Engineer: The target is a type II toxin-antitoxin system VapC family toxin from the Rhizobium/Agrobacterium group.

Target sequence: MIVVDASVVVKWFIDEEYHLEALELTKMPKKLKAPDIVLTEVAHVLRRKVRMNIISNSQAADALTTLKSTFKNATPSIALIDVAFELSTMMDHSVYDTMYLACALEEKDDVLVTADRKFAAKAIAAGFDDKIRILGAASAETSLRQENGHG

Starting minibinder: MTIEEAFEALRKILSEQKKYNVKKMKEVEEEASSSGSSSSEIEELKRKARFNKTLAFKFLAIFFQAMNELEEQGDEEKAEELRELHEKYLDLI

Predicted structure:
């Protein structure tokens, strides 16, 4: 399964850097996975975009309908929170972000795709390079060389 | 919306995206020529102009709903046909 976070999902609807790469992930919706908090985080971003007149209320409502359909079986926070908290402590990073990494740790073949380079660098430094991929990068290792491992 | 209606709606969105691309690229060329833009600058502006939020939101909503239905029915042949429409859409944007 491919775990996606809010940074990736927002790019399905907003023409930001790597939006085409994010859209490519939508080709096989049954392969997509996320913690339930993805809906709240994306809704927050969409509401802000409406206030900025970047999208309409109707467009935001359509996007939320799409997301509820895609993530109707999202992983509940109660199943992830203990692992996410341990990761947050170990990595000294927001538990909101480590919820997505915890979701990618549920199954052996699950991988998180994120557009958050700083979070990805911290996860790779913590030994999760096989569990995280940066959207639009050729490899997570190449991106770390550019970031010099600084979180 | 039925599966057949969804396929028809998605094909219509592809057609609308193609028409949008032709019209929008000509507008970019005309505006860029007025400003003296180079051919490489014009190609970059064209690439950026292909995204149409109205069509993109509609495409994704219909695509996800139809794919969920087809997967529940176990209709892999139609699911593959729908994925082909998705590929064509991404090639247009």

Analyst: All structures and binding effects discussed here are computed, not measured.

Engineer: What does E76Q, in the binder's fourth helix, do?

Analyst: Predicted binding is essentially unchanged. E76 forms a salt bridge with target K30, whereas neutral glutamine finds no lasting partner. That charge pair appears dispensable, and the starting design remains the reference.

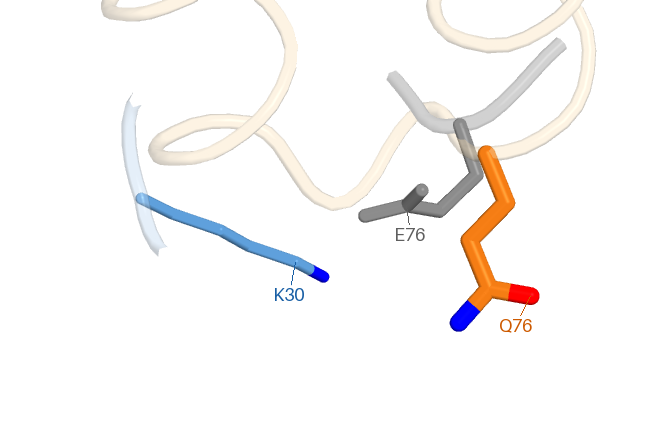
E76Q beside target K30, with the old side chain gray, the new one orange and target residues blue. In every panel, a dashed line is a polar contact in that particular model; only those that persist from model to model count as bonds in the text.

Engineer: And R83M, in the same helix?

Analyst: It is expected to help, and becomes the reference. Arginine lies against target K27, which methionine only grazes, so removing a positive charge beside a lysine may be the benefit. Elsewhere, binder F51 gains contact with target F13, binder T54 hydrogen-bonds to target Q59, and binder A61 meets target D62. Binder L60, however, leaves target W12, L23 and T26.

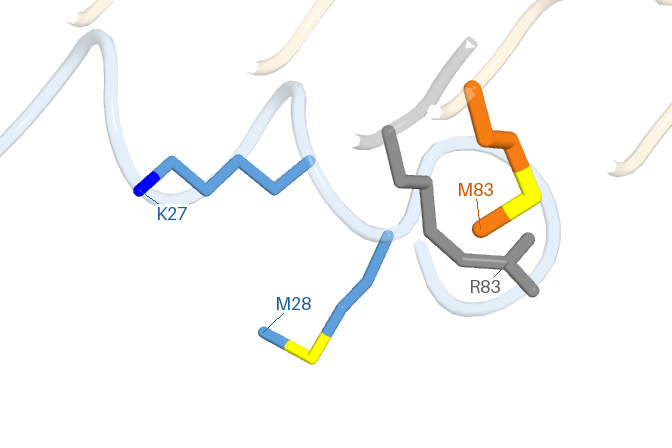
R83M with target K27 and M28.

Engineer: How does Q65L fare in the third helix?

Analyst: Predicted binding is reduced. Both side chains rest against target T65, so the contacts don't explain the loss. Polar glutamine may simply suit a threonine neighbor better.

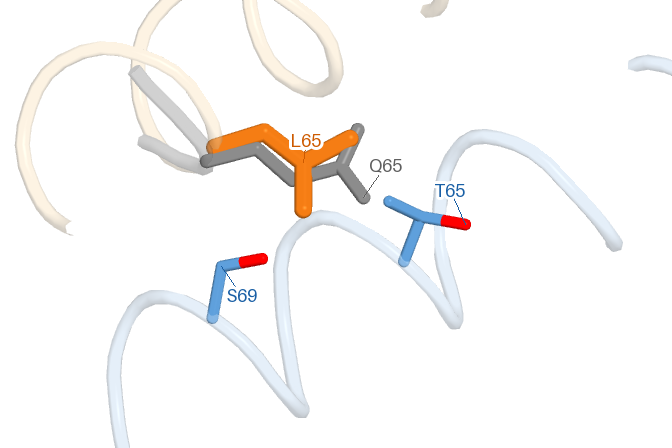
Q65L with target T65 and S69.

Engineer: What about F57M, earlier in that helix?

Analyst: That is predicted to be very damaging. The phenylalanine sits among target F13, I55, Q59 and A63, and methionine keeps only F13 and Q59. Binder K53 also loses its hydrogen bond to the backbone of target I54. A flexible chain probably fills this largely hydrophobic site less well than a broad ring.

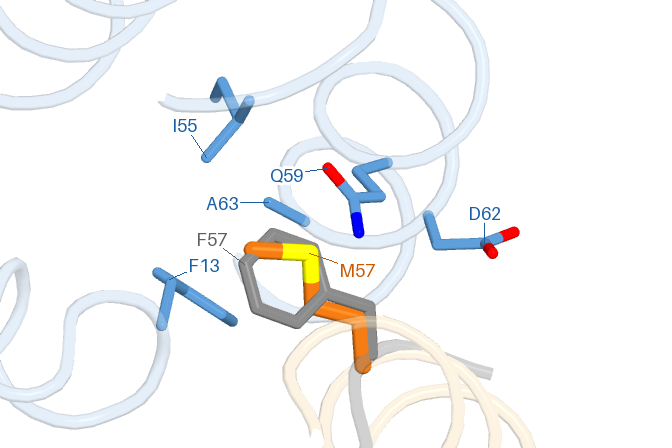
F57M with target F13, I55, Q59, D62 and A63.

Engineer: Suppose the third helix takes F64Y.

Analyst: The substitution is computed to be unfavorable. F64 contacts target T26, P29, L32, T66 and T70. Tyrosine adds a hydrogen bond to the backbone of T26 but loses L32, and binder F51 parts from target D15. The hydroxyl may cost more to accommodate than its bond repays.

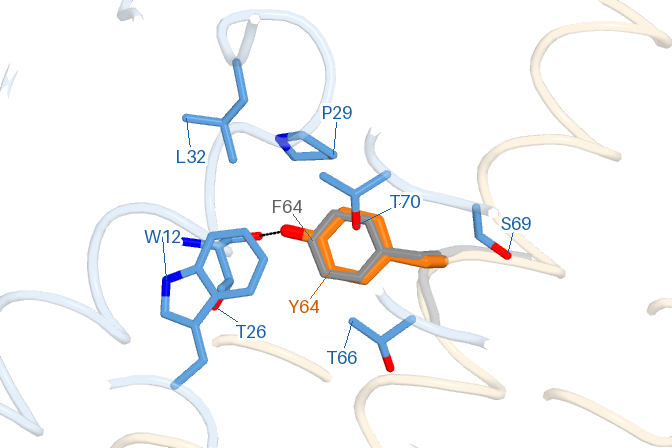
F64Y with target W12, T26, P29, L32, T66, S69 and T70.

Engineer: And K53V, near the start of that helix?

Analyst: Predicted binding is sharply reduced. Lysine hydrogen-bonds to the backbone of target I54, while valine, short and without a side-chain donor, only brushes target F13, I55 and Q59. Binder A61 also loses its hold on target D62, T65 and T66, suggesting that the lysine helps seat the helix.

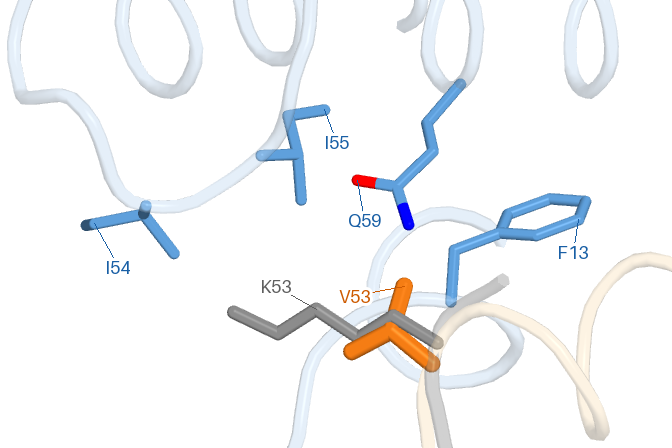
K53V with target F13, I54, I55 and Q59.

Engineer: What happens with F51T, in the loop before it?

Analyst: It is expected to hurt. Phenylalanine lies against target F13, D15 and H19, and threonine trades that for a hydrogen bond to D15. The polar bond apparently cannot replace the ring's surface.

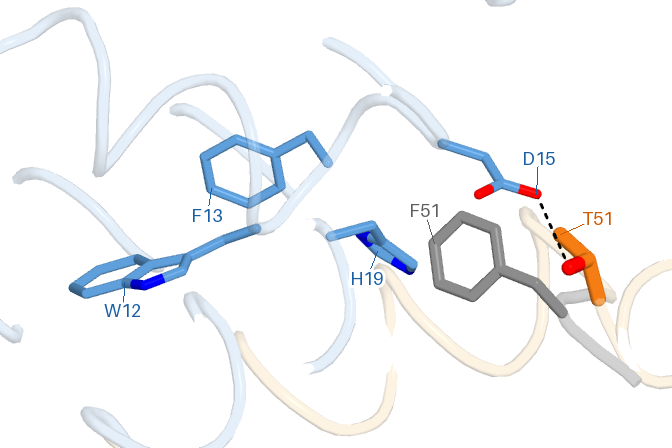
F51T with target W12, F13, D15 and H19.

Engineer: How about I3V, in the first helix?

Analyst: Predicted binding is improved, and this variant becomes the reference, carrying R83M along. Neither isoleucine nor valine makes a persistent contact with the target, so the interface offers no explanation. An effect on the binder's own packing is possible.

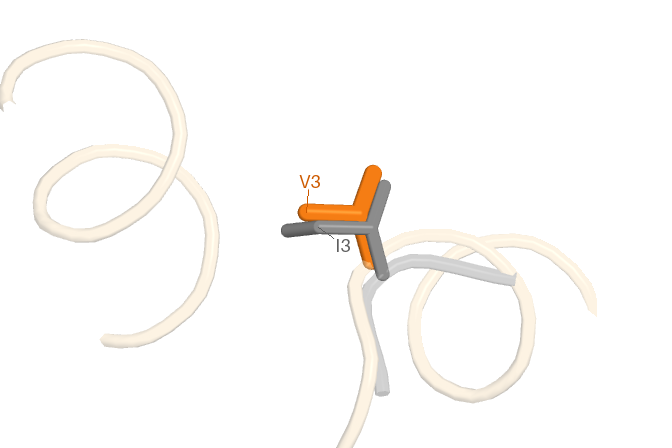
I3V, with no target residue near enough to be drawn.

Engineer: What does Q65K do?

Analyst: It is computed to be unfavorable. Glutamine rests against target T65, whereas lysine only skims T65 and S69. Since leucine is also predicted to hurt, a neutral polar side chain seems the best fit among those tried.

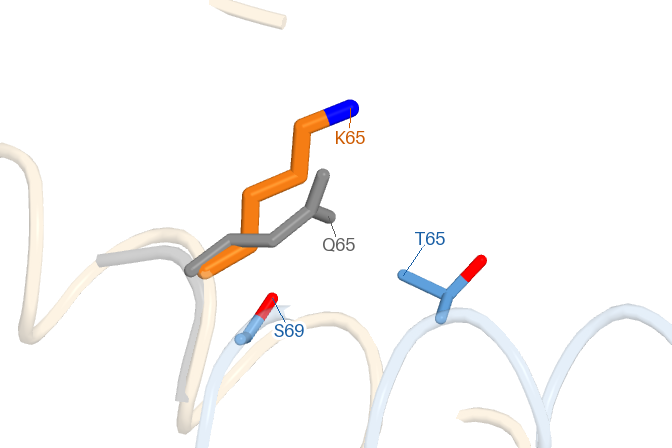
Q65K with target T65 and S69.

Engineer: And F51H in the loop?

Analyst: Predicted binding is reduced. In the current reference, phenylalanine contacts target F13 and H19, but histidine keeps no stable contact. Binder R47 also loses its salt bridge to target D15, and binder F57 leaves target I55. A smaller, more polar ring seems unable to anchor the loop.

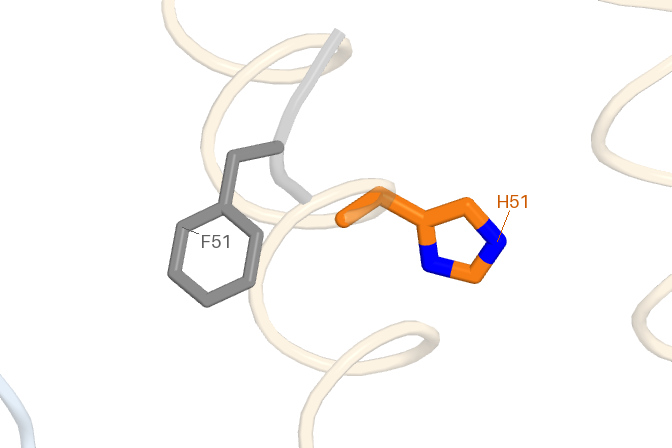
F51H, with the old binder laid onto the new pose and no target residue near enough to be drawn.

Engineer: What comes of F64S?

Analyst: It is predicted to be tolerated, with no clear gain, so the reference stays. Serine gives up the ring's packing and only lightly touches target T65, T66, S69 and T70. Binder L60 gains target F13, L23 and T26, which might compensate, although it makes similar gains in variants that fare badly. Tyrosine's problem may therefore be its added bulk and buried hydroxyl, since a ring is not required here.

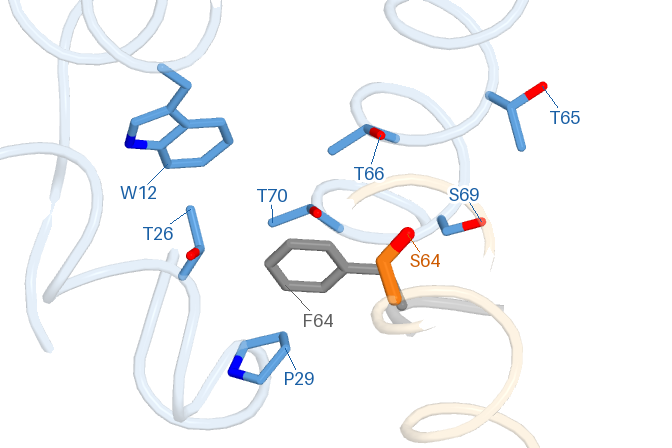
F64S with target W12, T26, P29, T65, T66, S69 and T70.

Engineer: And T54Q, in the third helix?

Analyst: That is expected to hurt a great deal. Threonine hydrogen-bonds to target Q59, which glutamine hardly touches, and the same new contacts at binder L60 bring no rescue. Both residues are polar, so the bond probably depends on threonine's short reach and geometry.

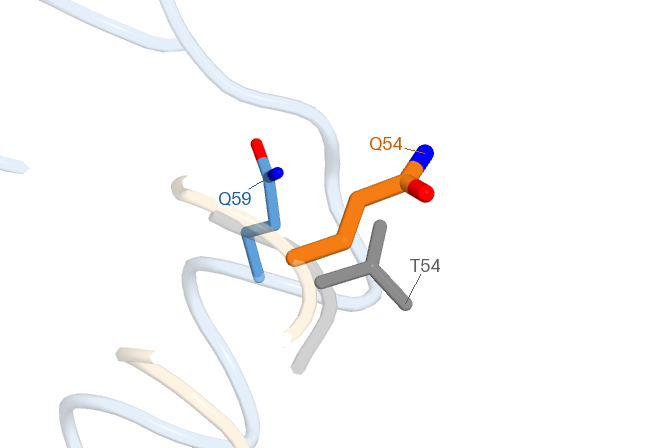
T54Q with target Q59.

Engineer: What about R47D, in the second helix?

Analyst: It is computed to be strongly unfavorable. Arginine forms a salt bridge with target D15 and leans against target L20, and aspartate does neither. It also brings a negative charge toward D15, which probably adds repulsion.

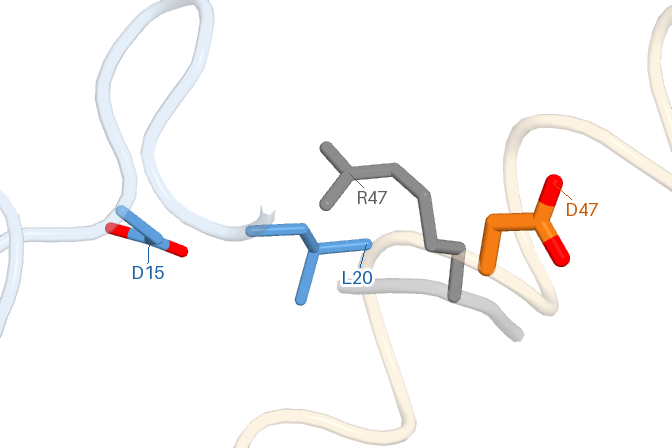
R47D with target D15 and L20.

Engineer: How does F51W fare?

Analyst: It is predicted to be advantageous, and joins R83M and I3V in the reference. Tryptophan keeps phenylalanine's contacts with target F13 and H19 and extends to target L23. The larger ring system plausibly buries more hydrophobic surface.

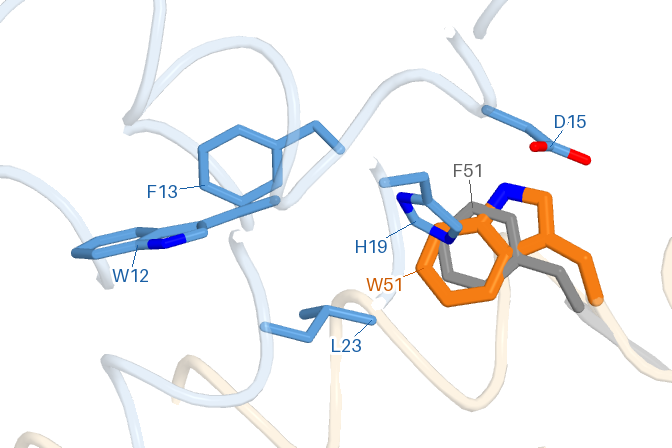
F51W with target W12, F13, D15, H19 and L23.

Engineer: And W51P from there?

Analyst: Predicted binding is greatly reduced. Proline loses target F13, H19 and L23, and binder R47 lets go of target D15 and L20. Besides lacking the ring's reach, proline may force the loop into a different shape.

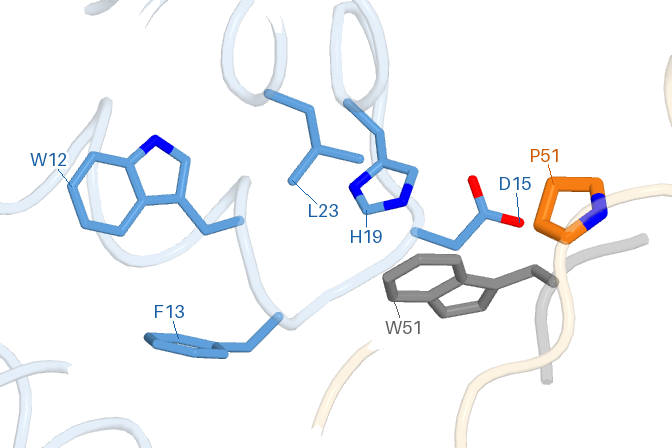
W51P with target W12, F13, D15, H19 and L23.

Engineer: What does F57H do in the third helix?

Analyst: It is expected to hurt. Histidine stays against target F13 and Q59 and adds hydrogen bonding to the backbone there, but like methionine it loses target I55 and A63. Binder W51 also shifts from target L23 toward D15. Filling this site appears to matter more than polar bonding.

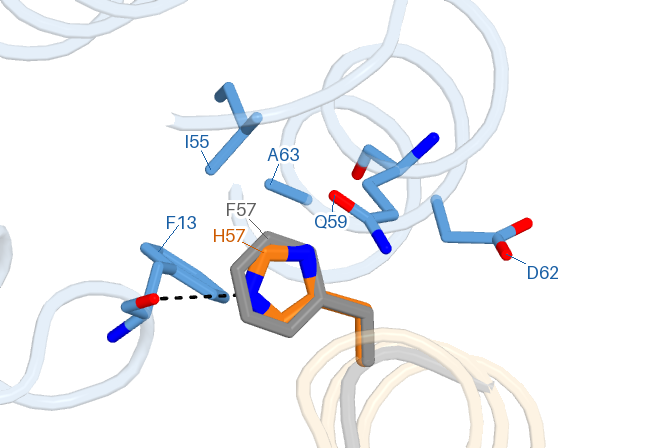
F57H with target F13, I55, Q59, D62 and A63.

Engineer: And W51V in the loop?

Analyst: That is predicted to be highly damaging. Valine contacts target D15 in place of F13, H19 and L23, and binder R47 loses target L20. Hydrophobic character seems insufficient without the size to span the patch.

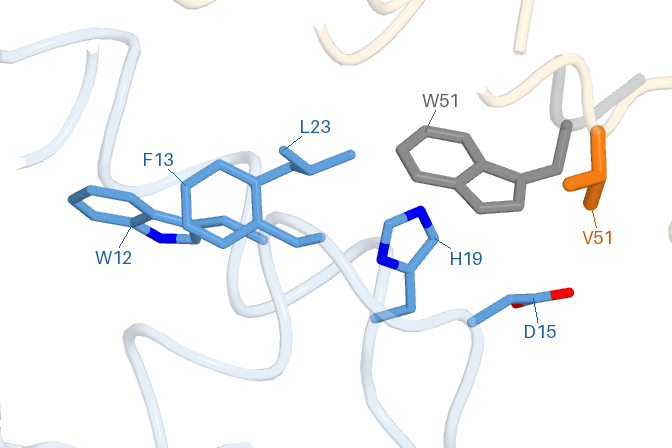
W51V with target W12, F13, D15, H19 and L23.

Engineer: Which design comes out best overall?

Analyst: The one with I3V+F51W+R83M. Its predicted binding is greatly improved over the start, and its interface is modelled with confidence.

Final sequence: MTVEEAFEALRKILSEQKKYNVKKMKEVEEEASSSGSSSSEIEELKRKARWNKTLAFKFLAIFFQAMNELEEQGDEEKAEELMELHEKYLDLI

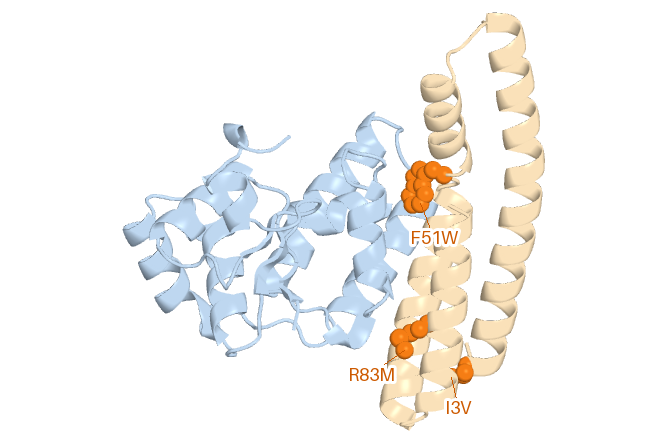
The final complex, with the target pale blue, the binder pale orange and the side chains that differ from the start as orange spheres.

Engineer: So what does this target want from a binder?

Analyst: The predictions favor large, nonpolar aromatics on either side of target F13: tryptophan at binder position 51, reaching target H19 and L23, and phenylalanine at 57, reaching target I55 and A63. Around them they favor well-placed polar partners: binder R47 for target D15, binder K53 for the backbone of target I54, and binder T54 for target Q59. Glutamine is preferred at binder position 65, uncharged methionine over arginine at 83, and valine at 3, for reasons the contacts don't reveal.

Binder position 64 accepts phenylalanine or serine but disfavors tyrosine, and the salt bridge at 76 looks optional. The predictions argue against smaller or more polar residues at 51 and 57, a negative charge at 47, and giving up the hydrogen bonds at 53 and 54. None of the variants that trade hydrophobic packing for a new hydrogen bond is computed to be favorable.